A tryptophan on a short helix is the landmark of this site on an SprT-like family protein. Small aliphatic side chains follow it along the helix, a loop rich in basic residues runs beside it, and a cluster of histidines lies nearby. The binder is a nanobody. Every structure and change in binding described here is a computational prediction rather than an observation.

Target sequence: MNIPSAEYFEVFLDKIYHCKKPFEVKVRDRMPKTRMGSYSPSFYRINIYSKWIVACPLEEIAIHEYAHHIHWTEHEGHRRKGDDRMHGKNFWRIYSALMSNAIRLGLYNDNLIEDIVTK

Starting nanobody: QVQLVESGGGSVQAGGSLRLSCAASGTTDSIKSIGWFRQAPGKEREGVAALYIQTGRTYYADSVKGRFTVSLDNAKNTVYLQMNSLKPEDTALYYCAAFIPRYSDSDSLGPKKYWGQGTQVTVSA

Computed backbone of the complex, before any changes:
């Protein structure tokens, strides 16, 4: 099976960066029209909509939502304005830092195409 | 705006092979992935394979892994699905879809989706 468990993502994200506030991951076997993932600040919950794997690697979705958790809990994301709006400058700084760290630590790699068949 | 045209469907006996094509045209520079889906009568549409354009990574559903291969011809803006060792349970209407990331400052949005018309694959026992 190609869909990792919620525990896989919780460990994966914690290895990238240990946030002082706890979080949980839910892996939902769904493909909502408007979201590949979501973050629920009230529950510190990251949702990964796993059928979206056809559009985006699930680890990337997980890192995106983790950036919301860190922005909300360790920065000024709860203010939701200016550089701290949902996808504002500070969110993207956090996301970029997480992505960089994941790559540096060898936790997230792009796979090379091993079996590309050309005509 | 993106247009997708599938071709290459048909009938084949079990154990046979087919290659589906998905030709993309329009504003294709923003496409993050091209995915292949299938829908059999009475079943929900399922994703079977995807190619992430920027990185070249691929995804395969467990039911087709090792038998199906997705590839890209950049010169023709065409994604192929090579289907080998076909089984009767592979019988379905096959669609390609293109996905473009979208985000807004007020919330997260899913990717913009463009669908082809579908091409029928029928595998006889």

Residues are numbered sequentially along each chain, not by an antibody scheme, and the landmark is target W52. Each step mutates the parent, meaning the best nanobody so far, and is judged against it.

The first step is F99Y in CDR3, where the phenylalanine rests on target W52, V54 and A55. When this mutation is modeled, the complex is destabilized. The variant has no reliable pose, but the added hydroxyl may be costly to bury against so nonpolar a patch.

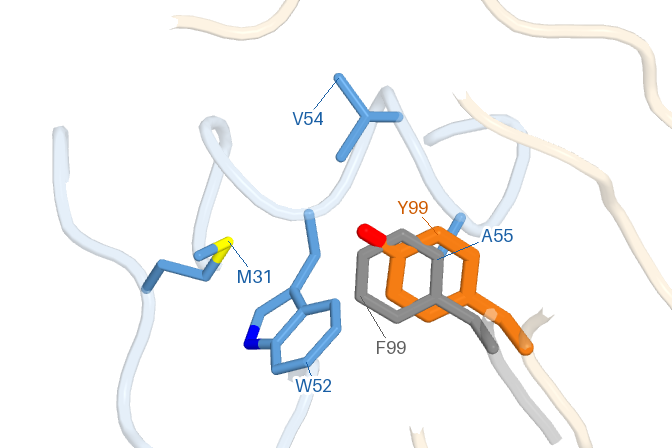
F99Y beside target W52, V54 and A55, with the old side chain gray, the new one orange and target residues blue. Here and below, any dashes link polar atoms that lie close in one sampled model; the description keeps to bonds found in a majority of the models.

F99L offers the same three target residues an aliphatic side chain. With leucine in place, the nanobody is predicted to bind far worse, and its position becomes uncertain. Hydrophobicity alone seems insufficient where a broad, flat ring sat.

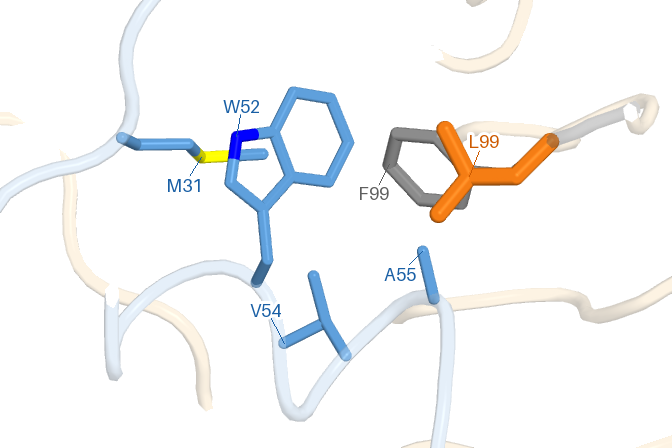
F99L laid onto the parent's pose, near target W52, V54 and A55.

A50N alters a CDR2 alanine that lies against target V54. The short version of the prediction: likely worse binding. No dependable pose emerges, though a larger, polar amide would presumably fit poorly where a methyl group meets valine.

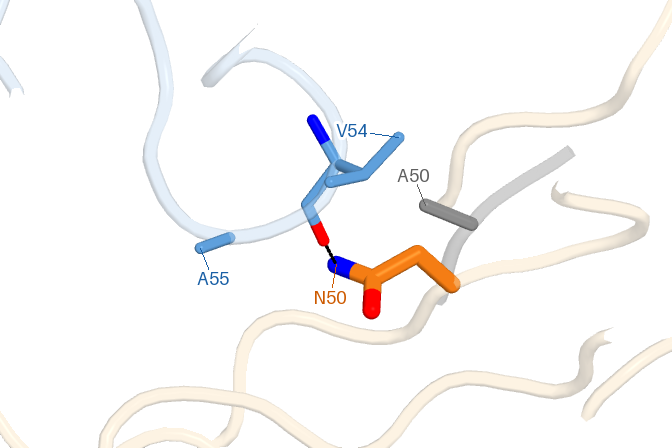
A50N beside target V54 and A55.

The next step pairs S33N with Y59F. In CDR1, S33 hydrogen-bonds to the backbone of target V54 and A55 and touches A55, while Y59 in CDR2 leans on target N2, I53 and V54. In silico, the pair should lower affinity sharply. The nanobody cannot be placed with confidence. Asparagine may be too long for serine's close approach, but the lost tyrosine hydroxyl could also matter.

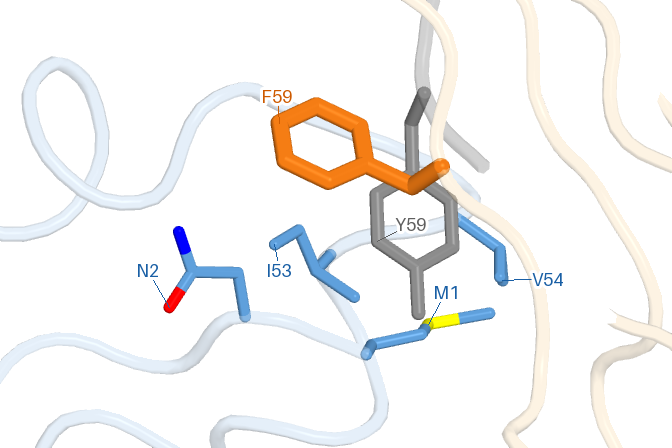
Y59F among target M1, N2, I53 and V54.

S106I and P111T both fall in CDR3, where S106 grazes target M86 and P111 sits on target M36 and W52. Once both are in the sequence, predicted affinity is much higher, and this variant becomes the parent. I106 finds no steady partner. T111 keeps proline's packing and takes over from binder G110 a backbone hydrogen bond to target T34.

Along the loop, Y103 gains contact with target H87, S108 with target S38, and L109 with the backbone of target G37, while D105 loses its salt bridge to target R85. Replacing proline frees a backbone NH and may let the loop settle differently, although neither mutation is tested alone.

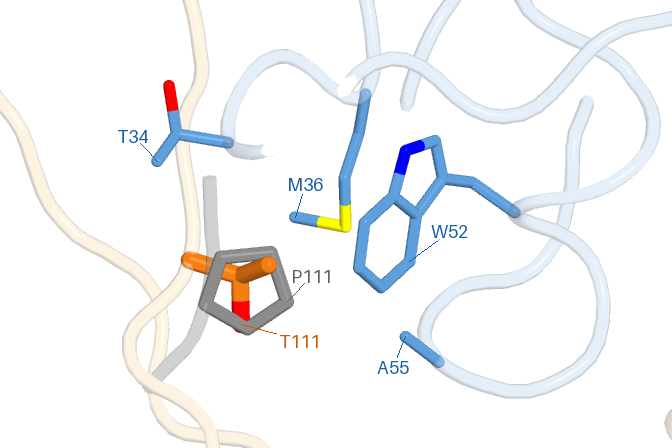
P111T with target T34, M36, W52 and A55.

S33F and R57I replace the serine bonded to the target helix and a CDR2 arginine lying on target P57 and I116. When they are modeled together, the complex is strongly destabilized and lacks a trustworthy pose. Phenylalanine cannot make serine's side-chain hydrogen bonds and may crowd the helix, but the arginine's loss may share the blame.

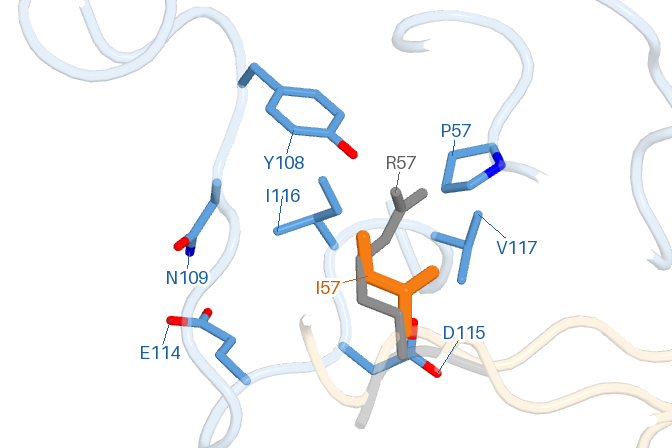
R57I laid onto the parent's pose, near target P57, Y108, N109 and I116.

Y59N removes a ring from target I53 and V54, and the accompanying T111S trims a methyl group from the residue against target T34, M36 and W52. With these in place, the modeled nanobody plausibly binds worse. S111 retains threonine's contacts, whereas N59 touches target M1 instead of the helix. Binder F37 and R57 also let go of target M31 and P57, respectively. Uncovering the helix is the likelier cause, though it is not isolated.

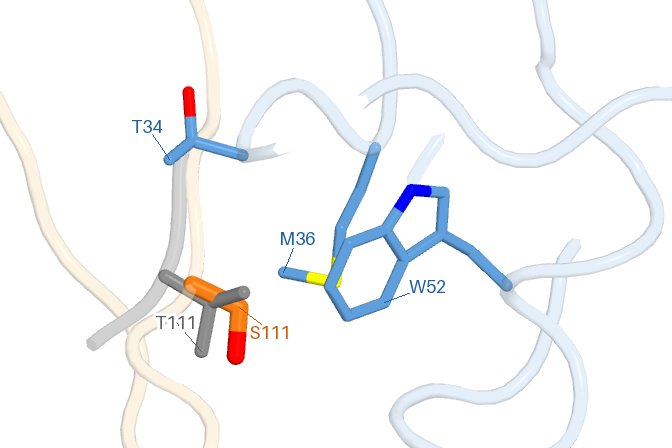
T111S against target T34, M36 and W52.

S33F is next combined with T111Q, changing both the serine at target V54 and A55 and the threonine at target T34, M36 and W52. In short, much worse binding is expected. No clear pose is found. Every variant replacing S33 has fared badly, which suggests a need for its small hydroxyl side chain, yet each carries a second mutation.

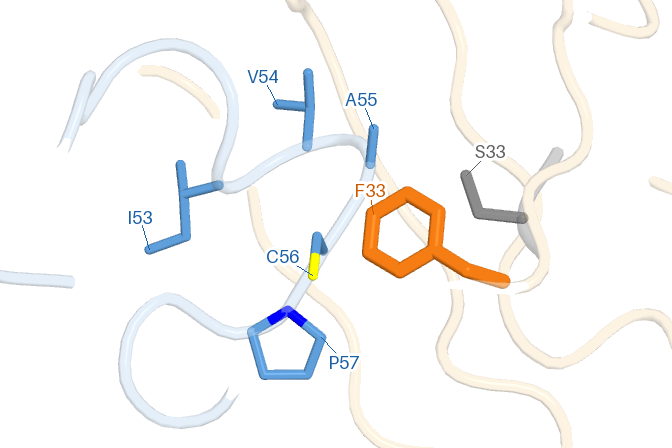
S33F beside target I53, V54, A55, C56 and P57.

K32Y exchanges a CDR1 lysine that forms a salt bridge with target E60. In silico, it should raise affinity, and it is carried forward. Y32 hydrogen-bonds to E60 and lays its ring on target C56 and P57, although binder S33 and F99 lose contacts with target V54. Either the new packing or the removal of lysine could account for the gain.

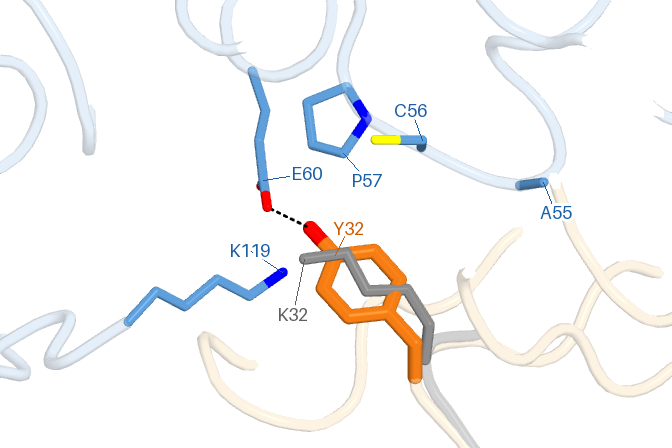
K32Y with target C56, P57 and E60.

T111F puts a ring in place of the threonine that touches target M36 and W52 and bonds to the backbone of T34. Once it is in the sequence, computed affinity is higher, and the variant becomes the parent. F111 gives up the hydrogen bond but spreads across target T34, R35, M36, W52 and A55. In the binder's framework, F37 reaches target W52 and E44 forms a salt bridge with target K51. The ring probably fills space between loop and helix that smaller residues leave open.

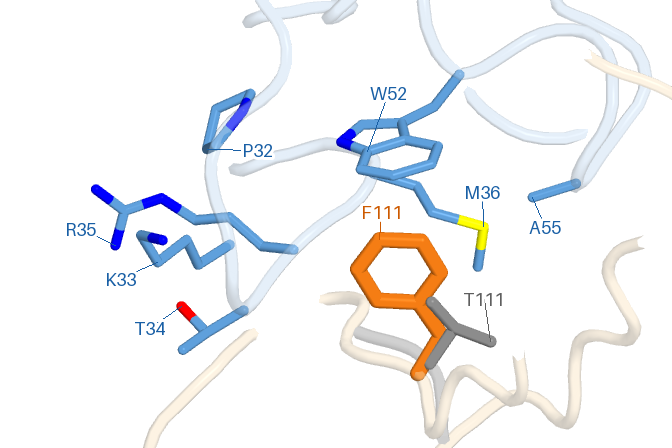
T111F among target T34, R35, M36, W52 and A55.

R57K comes with G110V. In this parent, R57 hydrogen-bonds to target Y108 and the backbone of N109, while G110 only brushes target T34 through M36. When the pair is modeled, the complex is greatly destabilized. K57 merely skims its target loop, and V110 meets target T34. Lysine keeps the charge but apparently cannot reproduce the guanidinium's bonds; valine may also strain a backbone suited to glycine.

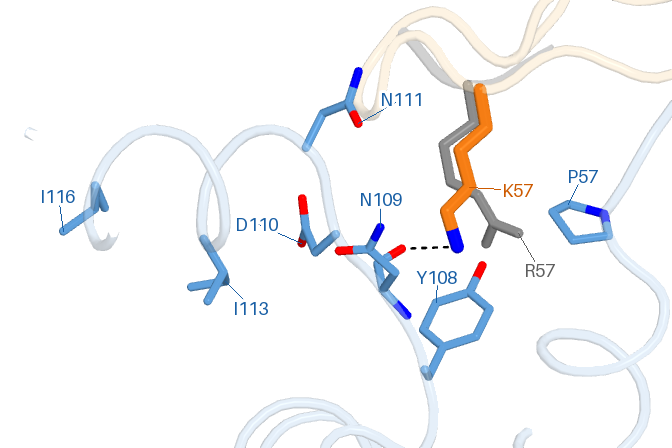
R57K near target Y108, N109, D110 and N111.

F99I places a branched side chain where the ring spans target W52, V54 and A55. With it, the nanobody is predicted to bind far worse. I99 reaches only A55. Taken with the tyrosine and leucine variants, this points to a patch that favors a flat and wholly nonpolar partner.

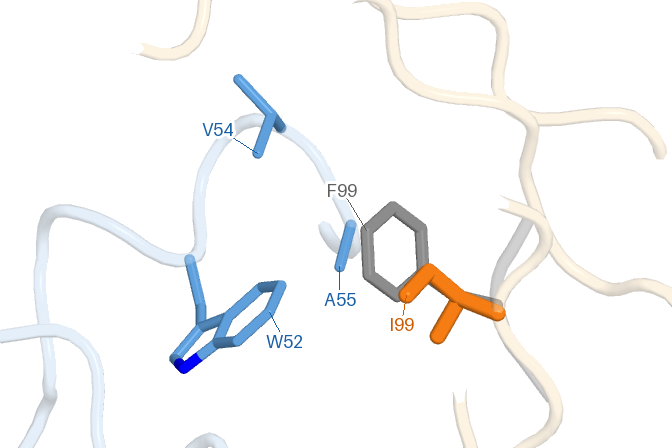
F99I beside target W52, V54 and A55.

Y52Q changes a CDR2 tyrosine that hydrogen-bonds to the backbone of target I53 and covers target C56 and P57. The forecast in brief: likely much weaker binding. The pose is unresolved. Glutamine can form hydrogen bonds too, but presumably misses the reach and rigid surface of the ring.

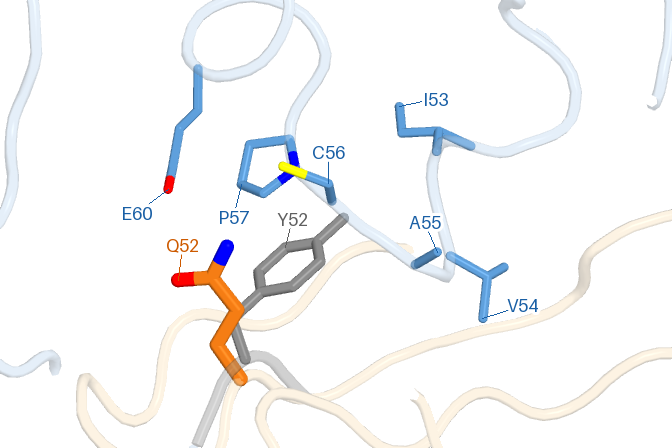
Y52Q laid onto the parent's pose, near target I53, C56 and P57.

Y103Q and S108R both face the histidine cluster. Y103 nestles against target H64, H87 and W92. S108 hydrogen-bonds to target E65 and the backbone of Y39, and through its own backbone to target H64, H68 and H87. In silico, the two should lower affinity greatly. Q103 holds no lasting contact, and R108 only grazes target T34 and H87. Lost aromatic packing and an arginine too large for serine's niche may both contribute.

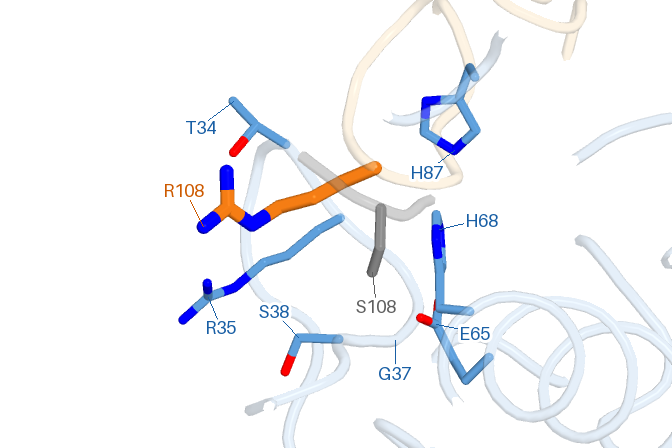
S108R with target T34, E65, H68 and H87.

Y103P alone removes the ring from target H64, H87 and W92. Once proline is there, expected affinity is far lower. P103 has no stable target contact, and the nanobody shifts position. This supports a role for the ring, though proline may also distort the loop.

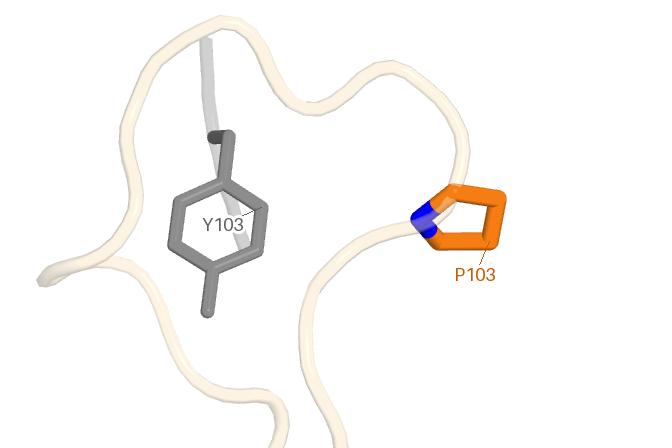
Y103P with the parent laid onto the new pose and no target residue close enough to be drawn.

Y32S shrinks the tyrosine that touches target C56 and hydrogen-bonds to target E60. When it is modeled, the complex is essentially unaffected, and the parent keeps Y32. S32 scarcely reaches target A55, while binder R57 adds contact with target D110. The ring thus looks dispensable, and the earlier gain may owe more to removing lysine.

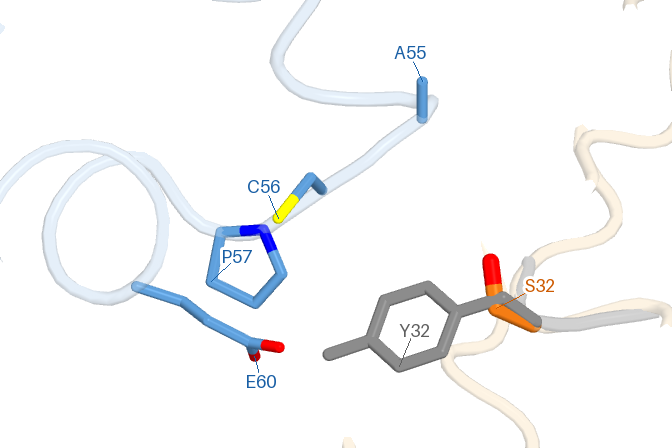
Y32S near target A55, C56, P57 and E60.

G56Y and K113R alter a CDR2 glycine lightly touching target L112, I113 and I116, and a CDR3 lysine that lies along target W52 and bonds to the backbone of target K33. The predicted result: likely worse binding. Y56 only brushes target D115. R113 keeps the hydrogen bond but rests against K33 instead of W52. Lost packing on the tryptophan may be responsible, as may the loss of glycine's flexibility.

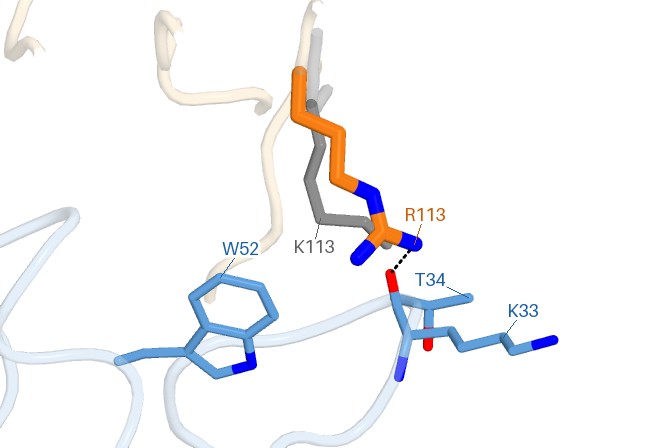
K113R beside target K33, T34 and W52.

The best design carries K32Y, S106I and P111F, the last reached by way of threonine. It is predicted to bind far better than the starting nanobody, with a confidently modeled interface.

Final nanobody: QVQLVESGGGSVQAGGSLRLSCAASGTTDSIYSIGWFRQAPGKEREGVAALYIQTGRTYYADSVKGRFTVSLDNAKNTVYLQMNSLKPEDTALYYCAAFIPRYSDIDSLGFKKYWGQGTQVTVSA

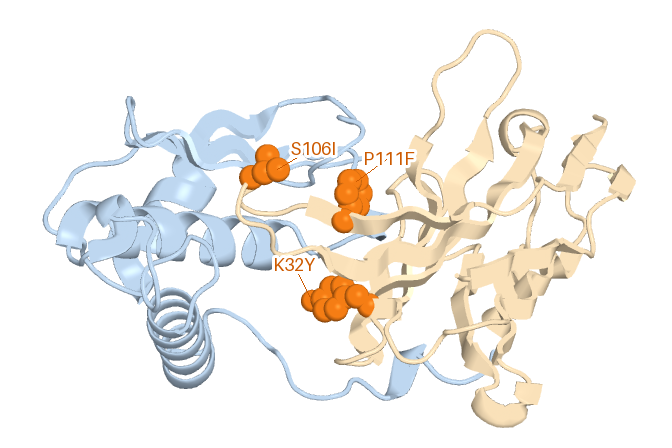
The whole final complex, with the target pale blue, the binder pale orange and side chains that differ from the start as orange spheres.

The predictions favor a binder that covers target W52 and its helix with nonpolar rings, particularly phenylalanines at binder positions 99 and 111. Around them, they favor a small A50 against target V54 and a tyrosine at binder position 52 that both packs and bonds to the target backbone. A second foothold, at the histidines, uses the ring of binder Y103. Paired mutations suggest, less firmly, keeping the binder's compact serines at 33 and 108, along with R57, Y59 and K113. Position 32 accepts tyrosine or serine, with lysine less favored. The changes to avoid are aliphatic or hydroxyl-bearing replacements of F99, a polar amide at 50, loss of the rings at 52 and 103, and probably added bulk wherever a serine approaches the target backbone.